Mutating a minibinder against the mite allergen Lep d 7

The binder covered a largely hydrophobic surface of Lep d 7, an allergen of the mite Lepidoglyphus destructor. This surface took in an exposed β-strand edge, the loop and helix that follow it, and two nearby loops rich in leucine and isoleucine. The 65-residue minibinder laid its own strand along the edge and set two helices against the loops. Nothing was tested at the bench: all structures and effects on binding described here are computed predictions.

Target sequence: HKPAYYDDNMANQMVDQIVKSLTTKKELDPFKIEQTKVPIDKKIGLIHIKGSATIKNAVITGLSHISRRGDAKIDTDGGAFAATLKLGDKNIRIKTDLHLDLGKIIHPNLKFEGHIGDIDMKLKLKLDAEGKPSLDQFEIDEFEQVELFIHGLGPLDPLVDVIADSFVKYFNPQARKLVTDMLKPILVEEIKKLKLN

Starting binder sequence: MKIHFILTPEHERATRRFRGAWRAMTRLVRAAERRNGGPLTPDENAALLDEDAEAIRREGDDAAR

Backbone model:
Amino acid sequence: HKPAYYDDNMANQMVDQIVKSLTTKKELDPFKIEQTKVPIDKKIGLIHIKGSATIKNAVITGLSHISRRGDAKIDTDGGAFAATLKLGDKNIRIKTDLHLDLGKIIHPNLKFEGHIGDIDMKLKLKLDAEGKPSLDQFEIDEFEQVELFIHGLGPLDPLVDVIADSFVKYFNPQARKLVTDMLKPILVEEIKKLKLN
Amino acid sequence: MKIHFILTPEHERATRRFRGAWRAMTRLVRAAERRNGGPLTPDENAALLDEDAEAIRREGDDAAR
Repeated sequence: HKPAYYDDNMANQMVDQIVKSLTTKKELDPFKIEQTKVPIDKKIGLIHIKGSATIKNAVITGLSHISRRGDAKIDTDGGAFAATLKLGDKNIRIKTDLHLDLGKIIHPNLKFEGHIGDIDMKLKLKLDAEGKPSLDQFEIDEFEQVELFIHGLGPLDPLVDVIADSFVKYFNPQARKLVTDMLKPILVEEIKKLKLN
Repeated sequence: MKIHFILTPEHERATRRFRGAWRAMTRLVRAAERRNGGPLTPDENAALLDEDAEAIRREGDDAAR
């Protein structure tokens, strides 16, 4: 049973207020990602590469255009009321410096640019006994239309398969988690500002 | 997913250095495999490259000139 003063239009208005507050925060766009280091342990041809890739100065642009996708749904979740909704964004850009440590001999510095055509996100809010919202869940569901641009990699062709495989296995899931973890504090703060009377 | 590679003039020297070093490493490992009668272990591979690091670096520097 929903509280008498909550309906679907109020849920949409609450969500739109959160989105508006979120997308006006300066730190969202450009969004800076903390430095990350991933191991490389792979044989290419005759050479065994044991080293690491450091991803630094990573910046995401385009997150200020996040918008609601469809209507919010309010239902019961474990005896409390919850609001579930979808968010989306388009044309996200990621730029980063990539430092490869391929042992004591070769330490190339590359520039990496990623284009993500579409992202889909899920947001769930929970209402406490007094009707105050809190963040229950925030996830990036899907990255679509991903293109990667690697500057200065031509003679690094032996590493192409390593980079592609590493992106699928490590960067993509870690980028989702990293962006989610960076956005959650902002969402939590903006949700605390909401007043539901 | 699509991957695009872009070689700019400012990276051409670093690019040549990498190629030279890669060719040198390949030659060294190939010669070592012939002496060994088979593939090297990862630790043997790393030790070989460490031992010959200066020669490998010089090949890269020569290629970058």

At the start, binder residues 2, 4 and 6 made backbone hydrogen bonds with target Val146, Leu148 and Ile150. From the binder's first helix, Phe18 and Trp22 reached into the aliphatic side chains around target Ile106 and Ile47, while the second helix met target His48, Lys50, Lys104 and Ile105. Each mutant was made from the best design so far, called the working design, and compared with it. All mutations were in the binder.

Computed against the starting design, H4Y/V29Y was flat for binding. Binder Tyr4 kept the histidine's strand pairing and its contact with target Phe149, and added a hydrogen bond to target Glu147. Binder Tyr29 lay on target Leu46 and Ile47, as the valine had. The larger rings brought no net benefit, and neither was kept.

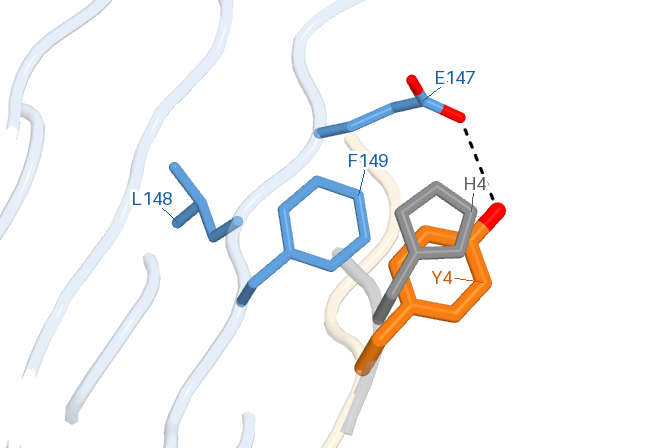
H4Y beside target Glu147, Leu148 and Phe149, with the old side chain in gray, the new one in orange and target residues in blue. Here and below, any dashes link polar atoms that lie close in one sampled model; the discussion ignores those that don't recur across predictions.

After K2L/F5I, the predicted affinity was about the same. Binder position 2 paired with the target through its backbone, which leucine did just as lysine had. Binder Ile5 retained the phenylalanine's contacts with target Ile150 and Val160 and also reached Leu153, suggesting that another hydrophobic side chain could serve there. The starting design stayed in place.

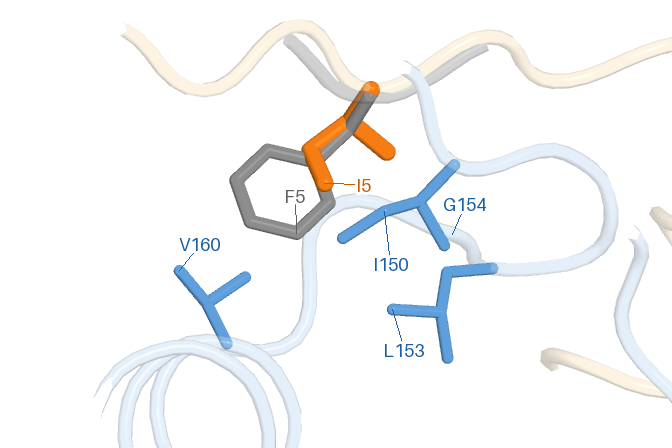
F5I among target Ile150, Leu153, Gly154 and Val160.

I6D/H11Q/F18M appeared in the prediction to impair binding. Binder Asp6 and Gln11 touched the same target residues as their predecessors. Binder Met18 gave up the ring's contacts with target Leu102, Pro158 and Leu159 and picked up Pro108 and Leu153. With a new charge on the strand and altered packing on the helix arriving together, no single mutation could be blamed, and all were dropped.

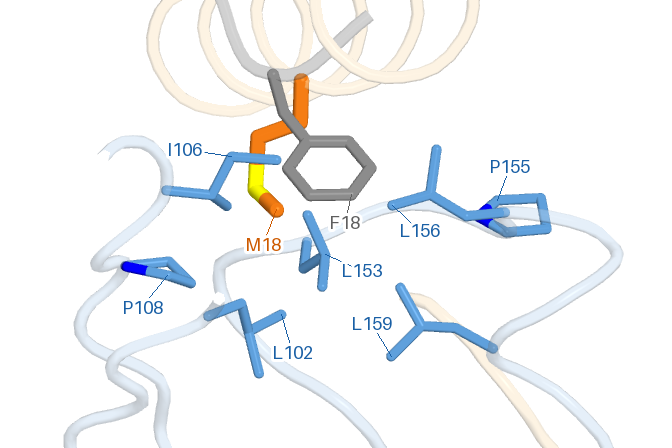
F18M with target Leu102, Ile106, Pro108, Leu153, Leu156 and Leu159.

Relative to the starting design, F5Y/F18I strengthened the modelled association. Binder Tyr5 stayed on target Ile150 but exchanged Val160 for Gly154 and Pro155, in the loop after the edge strand. Binder Ile18 left target Leu102, Pro158 and Leu159 and sat against Ile106, Pro108, Leu153 and Leu156. Binder Leu7 also gained contact with target Leu153, and binder Trp22 with target Ile106. A closer fit around the loop may explain the gain, although the two mutations could not be separated. This mutant became the working design.

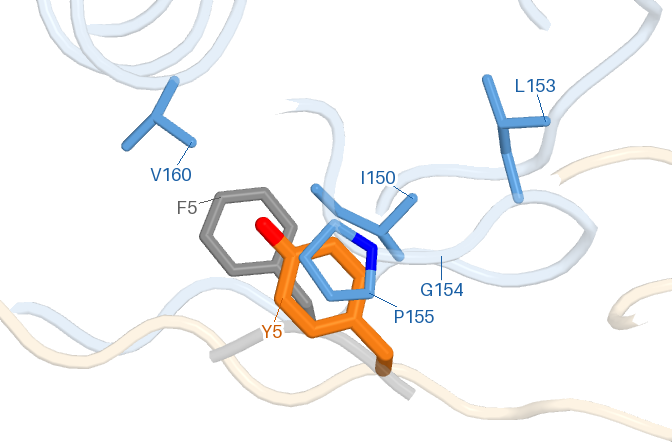
F5Y near target Ile150, Gly154, Pro155 and Val160.

Computed against the new working design, M1F/M25W/A53L was negative for binding. Each larger side chain touched more of the target: Phe1 added target Val168, Trp25 added target Ile49 and Ile106, and Leu53 settled on target Lys104 and Ile105. However, binder Tyr5 came away from target Gly154 and Pro155, and binder Thr15 lost its hydrogen bond to the Gly154 backbone. Bulk in one place may have loosened the fit in another, and the mutant was discarded.

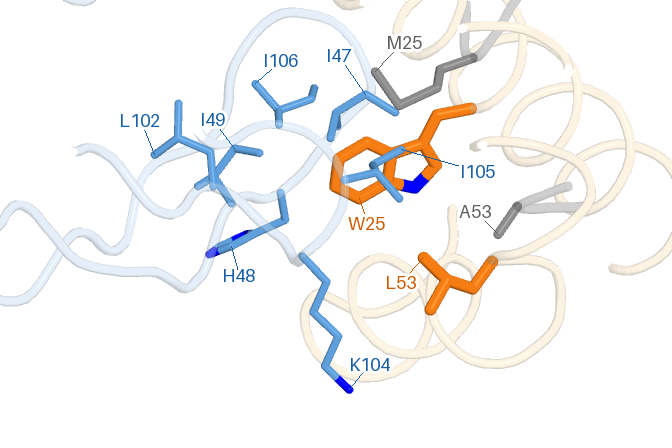
M25W and A53L facing target Ile47, Ile49, Lys104, Ile105 and Ile106.

After T15N alone, the predicted affinity was lower. Binder Thr15 had hydrogen-bonded to the backbone of target Gly154 and rested against Leu156, whereas the asparagine only grazed that loop. Binder Tyr5 shifted too, leaving target Ile150 and Pro155 and bonding to Asp157. Losing the polar anchor on the loop was a plausible cause, and the working design kept its threonine.

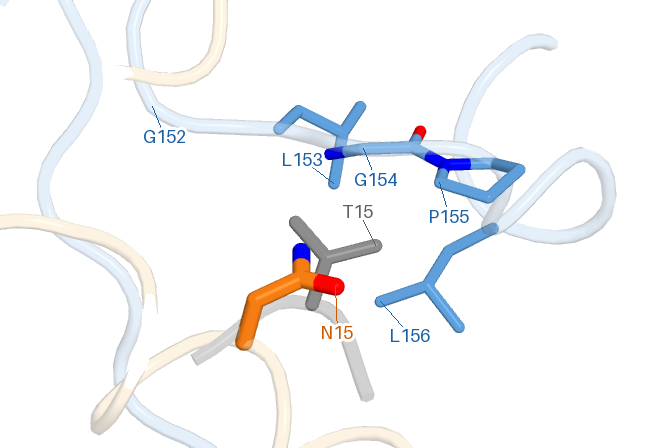
T15N beside the target loop from Gly152 to Leu156.

Y5F/T15N/A46I appeared to improve the computed binding. Without the hydroxyl, binder Phe5 kept its contacts with target Ile150, Gly154 and Pro155 and added the hydrophobic Leu153, Val160 and Ile163. Binder Asn15 this time hydrogen-bonded to the backbones of target Gly152 and Gly154. Binder Ile46 lay against target His48 and Lys50, where alanine had made no lasting contact. The credit could not be divided, but the asparagine's behaviour suggested that a polar side chain depends on its surroundings to line it up with partners. All three mutations entered the working design.

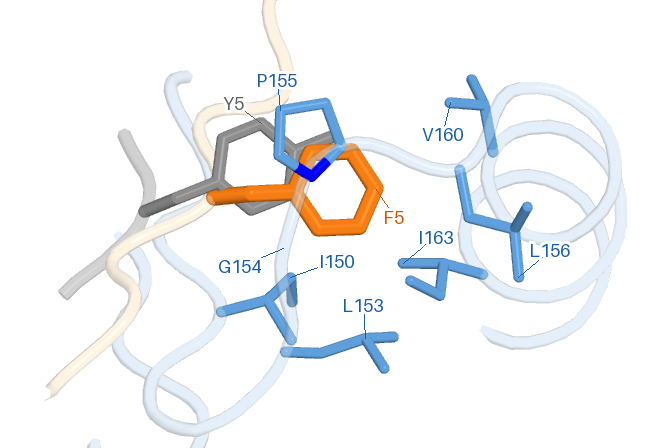
Y5F among target Ile150, Leu153, Gly154, Pro155, Val160 and Ile163.

Relative to that working design, I6D weakened the predicted association. Binder Asp6 preserved the backbone pairing with target Ile150 and Gly152 and even added a hydrogen bond to His151. Elsewhere, binder Phe5 lost target Leu153 and binder Trp22 lost target Ile44. A carboxylate is costly to remove from water, and aspartate suits a strand less well than isoleucine, so the new bond may not have repaid those costs. Ile6 stayed.

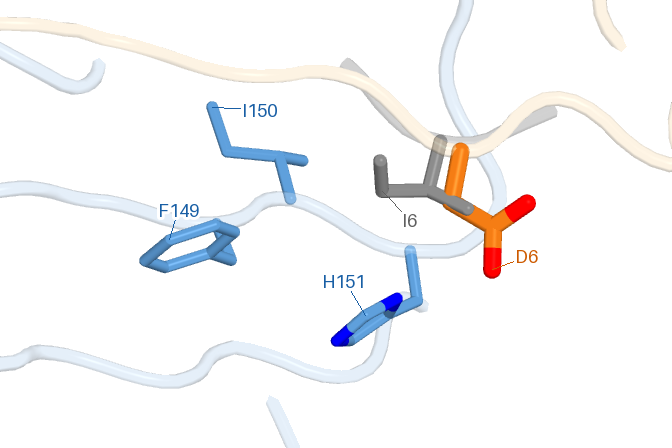
I6D alongside target Phe149, Ile150 and His151.

N45E/D50E, computed against the working design, was negative for binding. Binder Glu50 formed a salt bridge with target Lys104, and binder Glu45 bonded to the side chain of target His48. But binder Asn45 had hydrogen-bonded to the backbones of both target Leu46 and His48, and the Leu46 bond disappeared. An amide can donate a hydrogen bond where a carboxylate cannot, which may have mattered, though neither mutation was isolated here. Both were dropped.

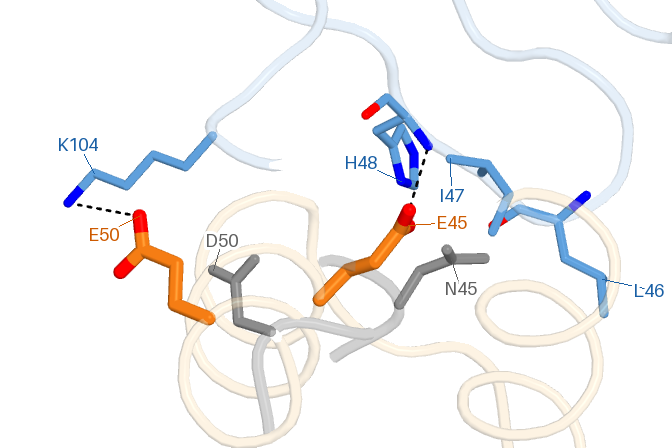
N45E and D50E with target Leu46, Ile47, His48 and Lys104.

After N15V, the expected affinity was lower. Binder Val15 touched target Leu156, but its side chain could not replace the asparagine's hydrogen bonds to the backbones of target Gly152 and Gly154. As with the earlier T15N mutant, the loss coincided with position 15 no longer bonding to this loop, whose glycines leave the backbone accessible. Asn15 was retained.

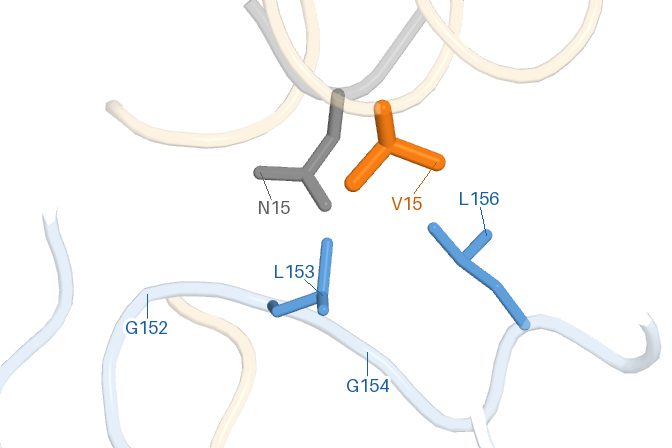
N15V next to target Gly152, Leu153, Gly154 and Leu156.

I6D/H11Q/D52N appeared to impair the modelled binding slightly. Binder Asp6 again bonded to target His151, binder Gln11 took over the histidine's place against target Gly152, and binder position 52 had no stable target contact before or after. Binder Ile18 traded target Ile106 and Pro108 for Pro158. The aspartate was a reasonable suspect, having been unfavorable alone, and the working design did not change.

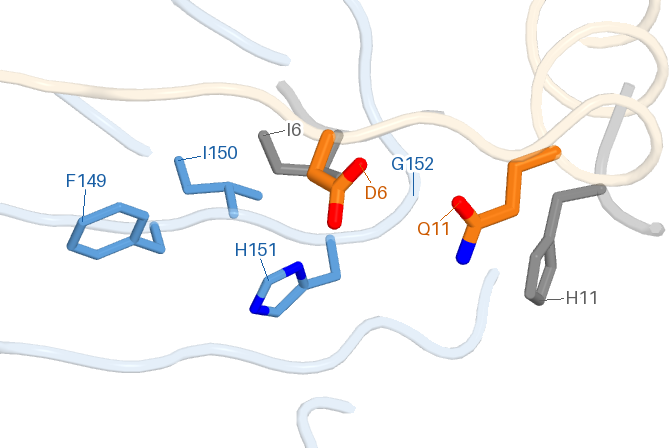
I6D and H11Q along target Phe149, Ile150, His151 and Gly152.

Relative to the working design, M1I did not appreciably alter the predicted association. Binder Ile1 held on to target Val146 and Leu148 but no longer reached Phe167. That outer contact seemed dispensable, and with nothing gained the methionine remained.

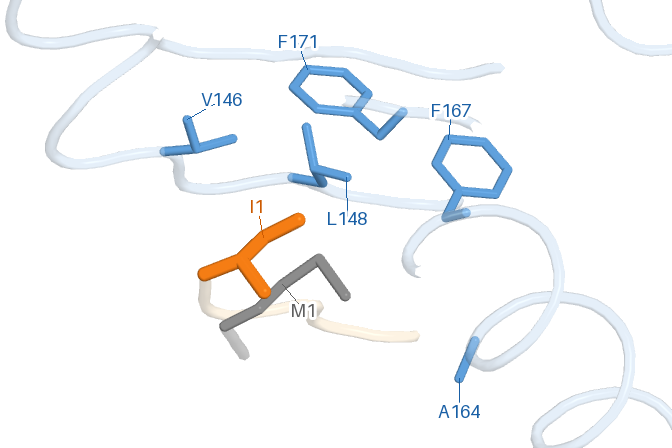
M1I near target Val146, Leu148 and Phe167.

The computed effect of M1R/H4R/E33I on binding was negative. Binder Arg1 abandoned the methionine's contacts with target Val146, Leu148 and Phe167 and touched only Val168, while binder Lys2 lost its backbone pairing with target Val146. Binder Arg4 made a salt bridge with target Glu147, and binder position 33 remained at the very fringe of target Leu46. A charge on the hydrophobic patch may have frayed the end of the strand, outweighing the salt bridge. None of the three was kept.

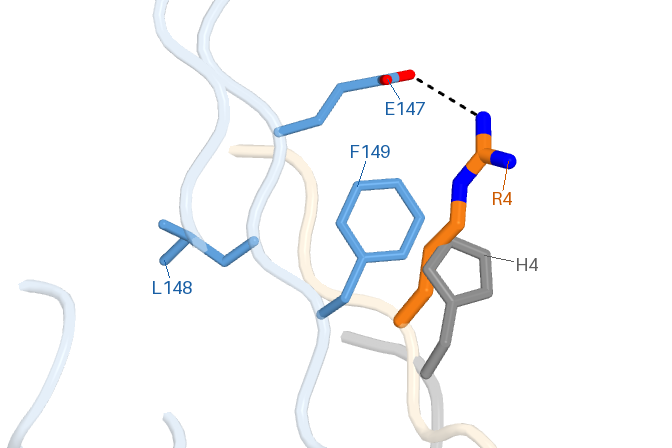
H4R beside target Glu147, Leu148 and Phe149.

After I6W, the predicted affinity fell. Binder Trp6 made the same backbone bonds as isoleucine and still lay on target His151, so its own contacts did not explain the result. Binder His4 lost its bond to target Glu147 and binder Phe5 lost target Val160, hinting that a compact, β-branched residue seated the strand better. The isoleucine was kept.

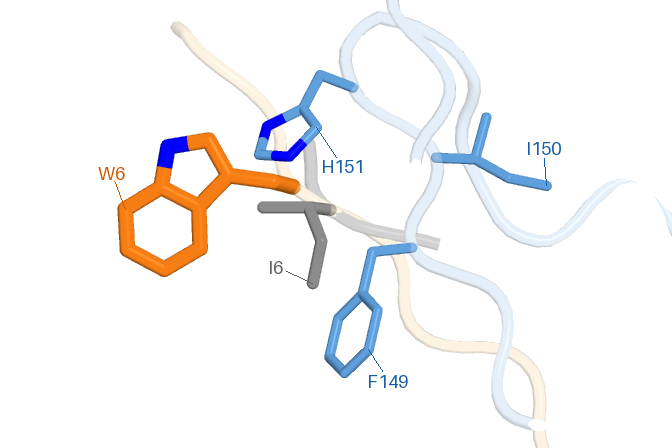
I6W against target Phe149, Ile150 and His151.

M1W/D50E appeared to have essentially no effect on the computed binding. Binder Trp1 covered target Val146 and Leu148 and exchanged Phe167 for Phe143, Val168 and Asn172. Binder Glu50 only brushed target Gly103 and Ile105, with no salt bridge to Lys104 this time, and binder Asn15 lost its bond to target Gly154. Gains and losses may have cancelled, and the mutant was set aside.

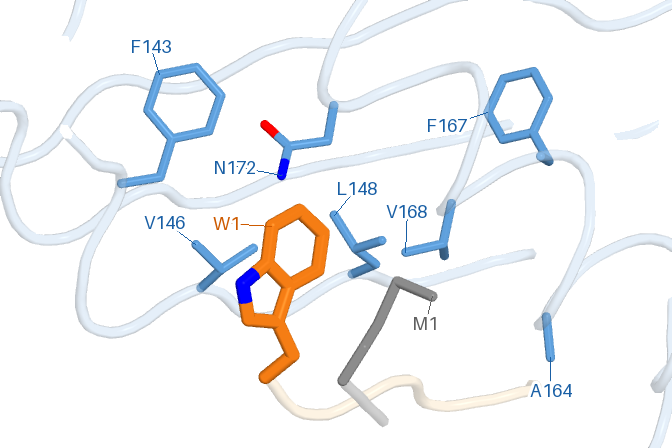
M1W among target Phe143, Val146, Leu148, Phe167, Val168 and Asn172.

Relative to the working design, H11Q alone strengthened the predicted association. Binder Gln11 lay against target Gly152 as the histidine had, so any explanation probably involved its neighbours. Binder Leu7 gained target Gly152, binder Asn15 exchanged its bond to the target Gly154 backbone for one to Asp157, and binder Ile18 moved from target Ile106 to Leu159. Both earlier mutants containing H11Q had also carried I6D, which may have masked its benefit. The mutation was kept.

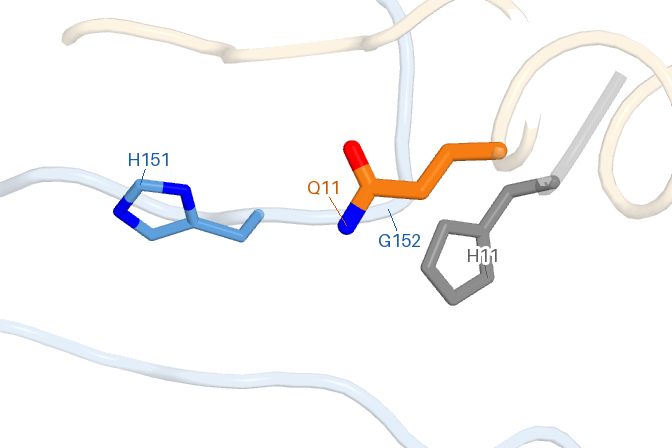
H11Q beside target His151 and Gly152.

This mutant was the best design overall. It differed from the start by H11Q/T15N/F18I/A46I, position 5 having returned to phenylalanine. It was predicted to bind far better than the starting design, and its interface was modelled with confidence.

Final binder sequence: MKIHFILTPEQERANRRIRGAWRAMTRLVRAAERRNGGPLTPDENIALLDEDAEAIRREGDDAAR

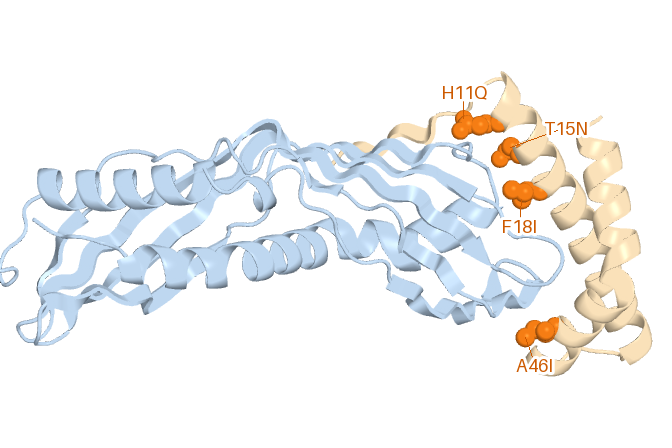
The whole final complex, with the target in pale blue, the binder in pale orange and the side chains that differ from the start as orange spheres.

Taken together, the predictions favored a binder whose strand paired with the target edge from Val146 to Gly152. On that strand they favored a hydrophobic residue at position 1, where size seemed to matter little, a nonpolar side chain such as phenylalanine at 5 between target Ile150 and Val160, and isoleucine over aspartate or tryptophan at 6. Facing the target loop from Gly152 to Asp157, they favored glutamine at binder position 11 and a polar side chain placed to form a hydrogen bond at 15.

The best design covered the hydrophobic surface around target Ile47, Ile106 and Leu159 with binder Ile18, Trp22 and Met25, and met target His48 with binder Asn45 and Ile46. Binder Arg19 formed a salt bridge with target Asp157. These preferences were less certain, since Arg19 and Trp22 were never mutated and the others changed only in combination. The predictions went against mutants that put charges at binder positions 1, 6 or 45, enlarged 1, 25 and 53 together, or left 15 without a hydrogen bond. An added contact or salt bridge was no guarantee of better predicted binding when strand pairing or the fit to the loop suffered.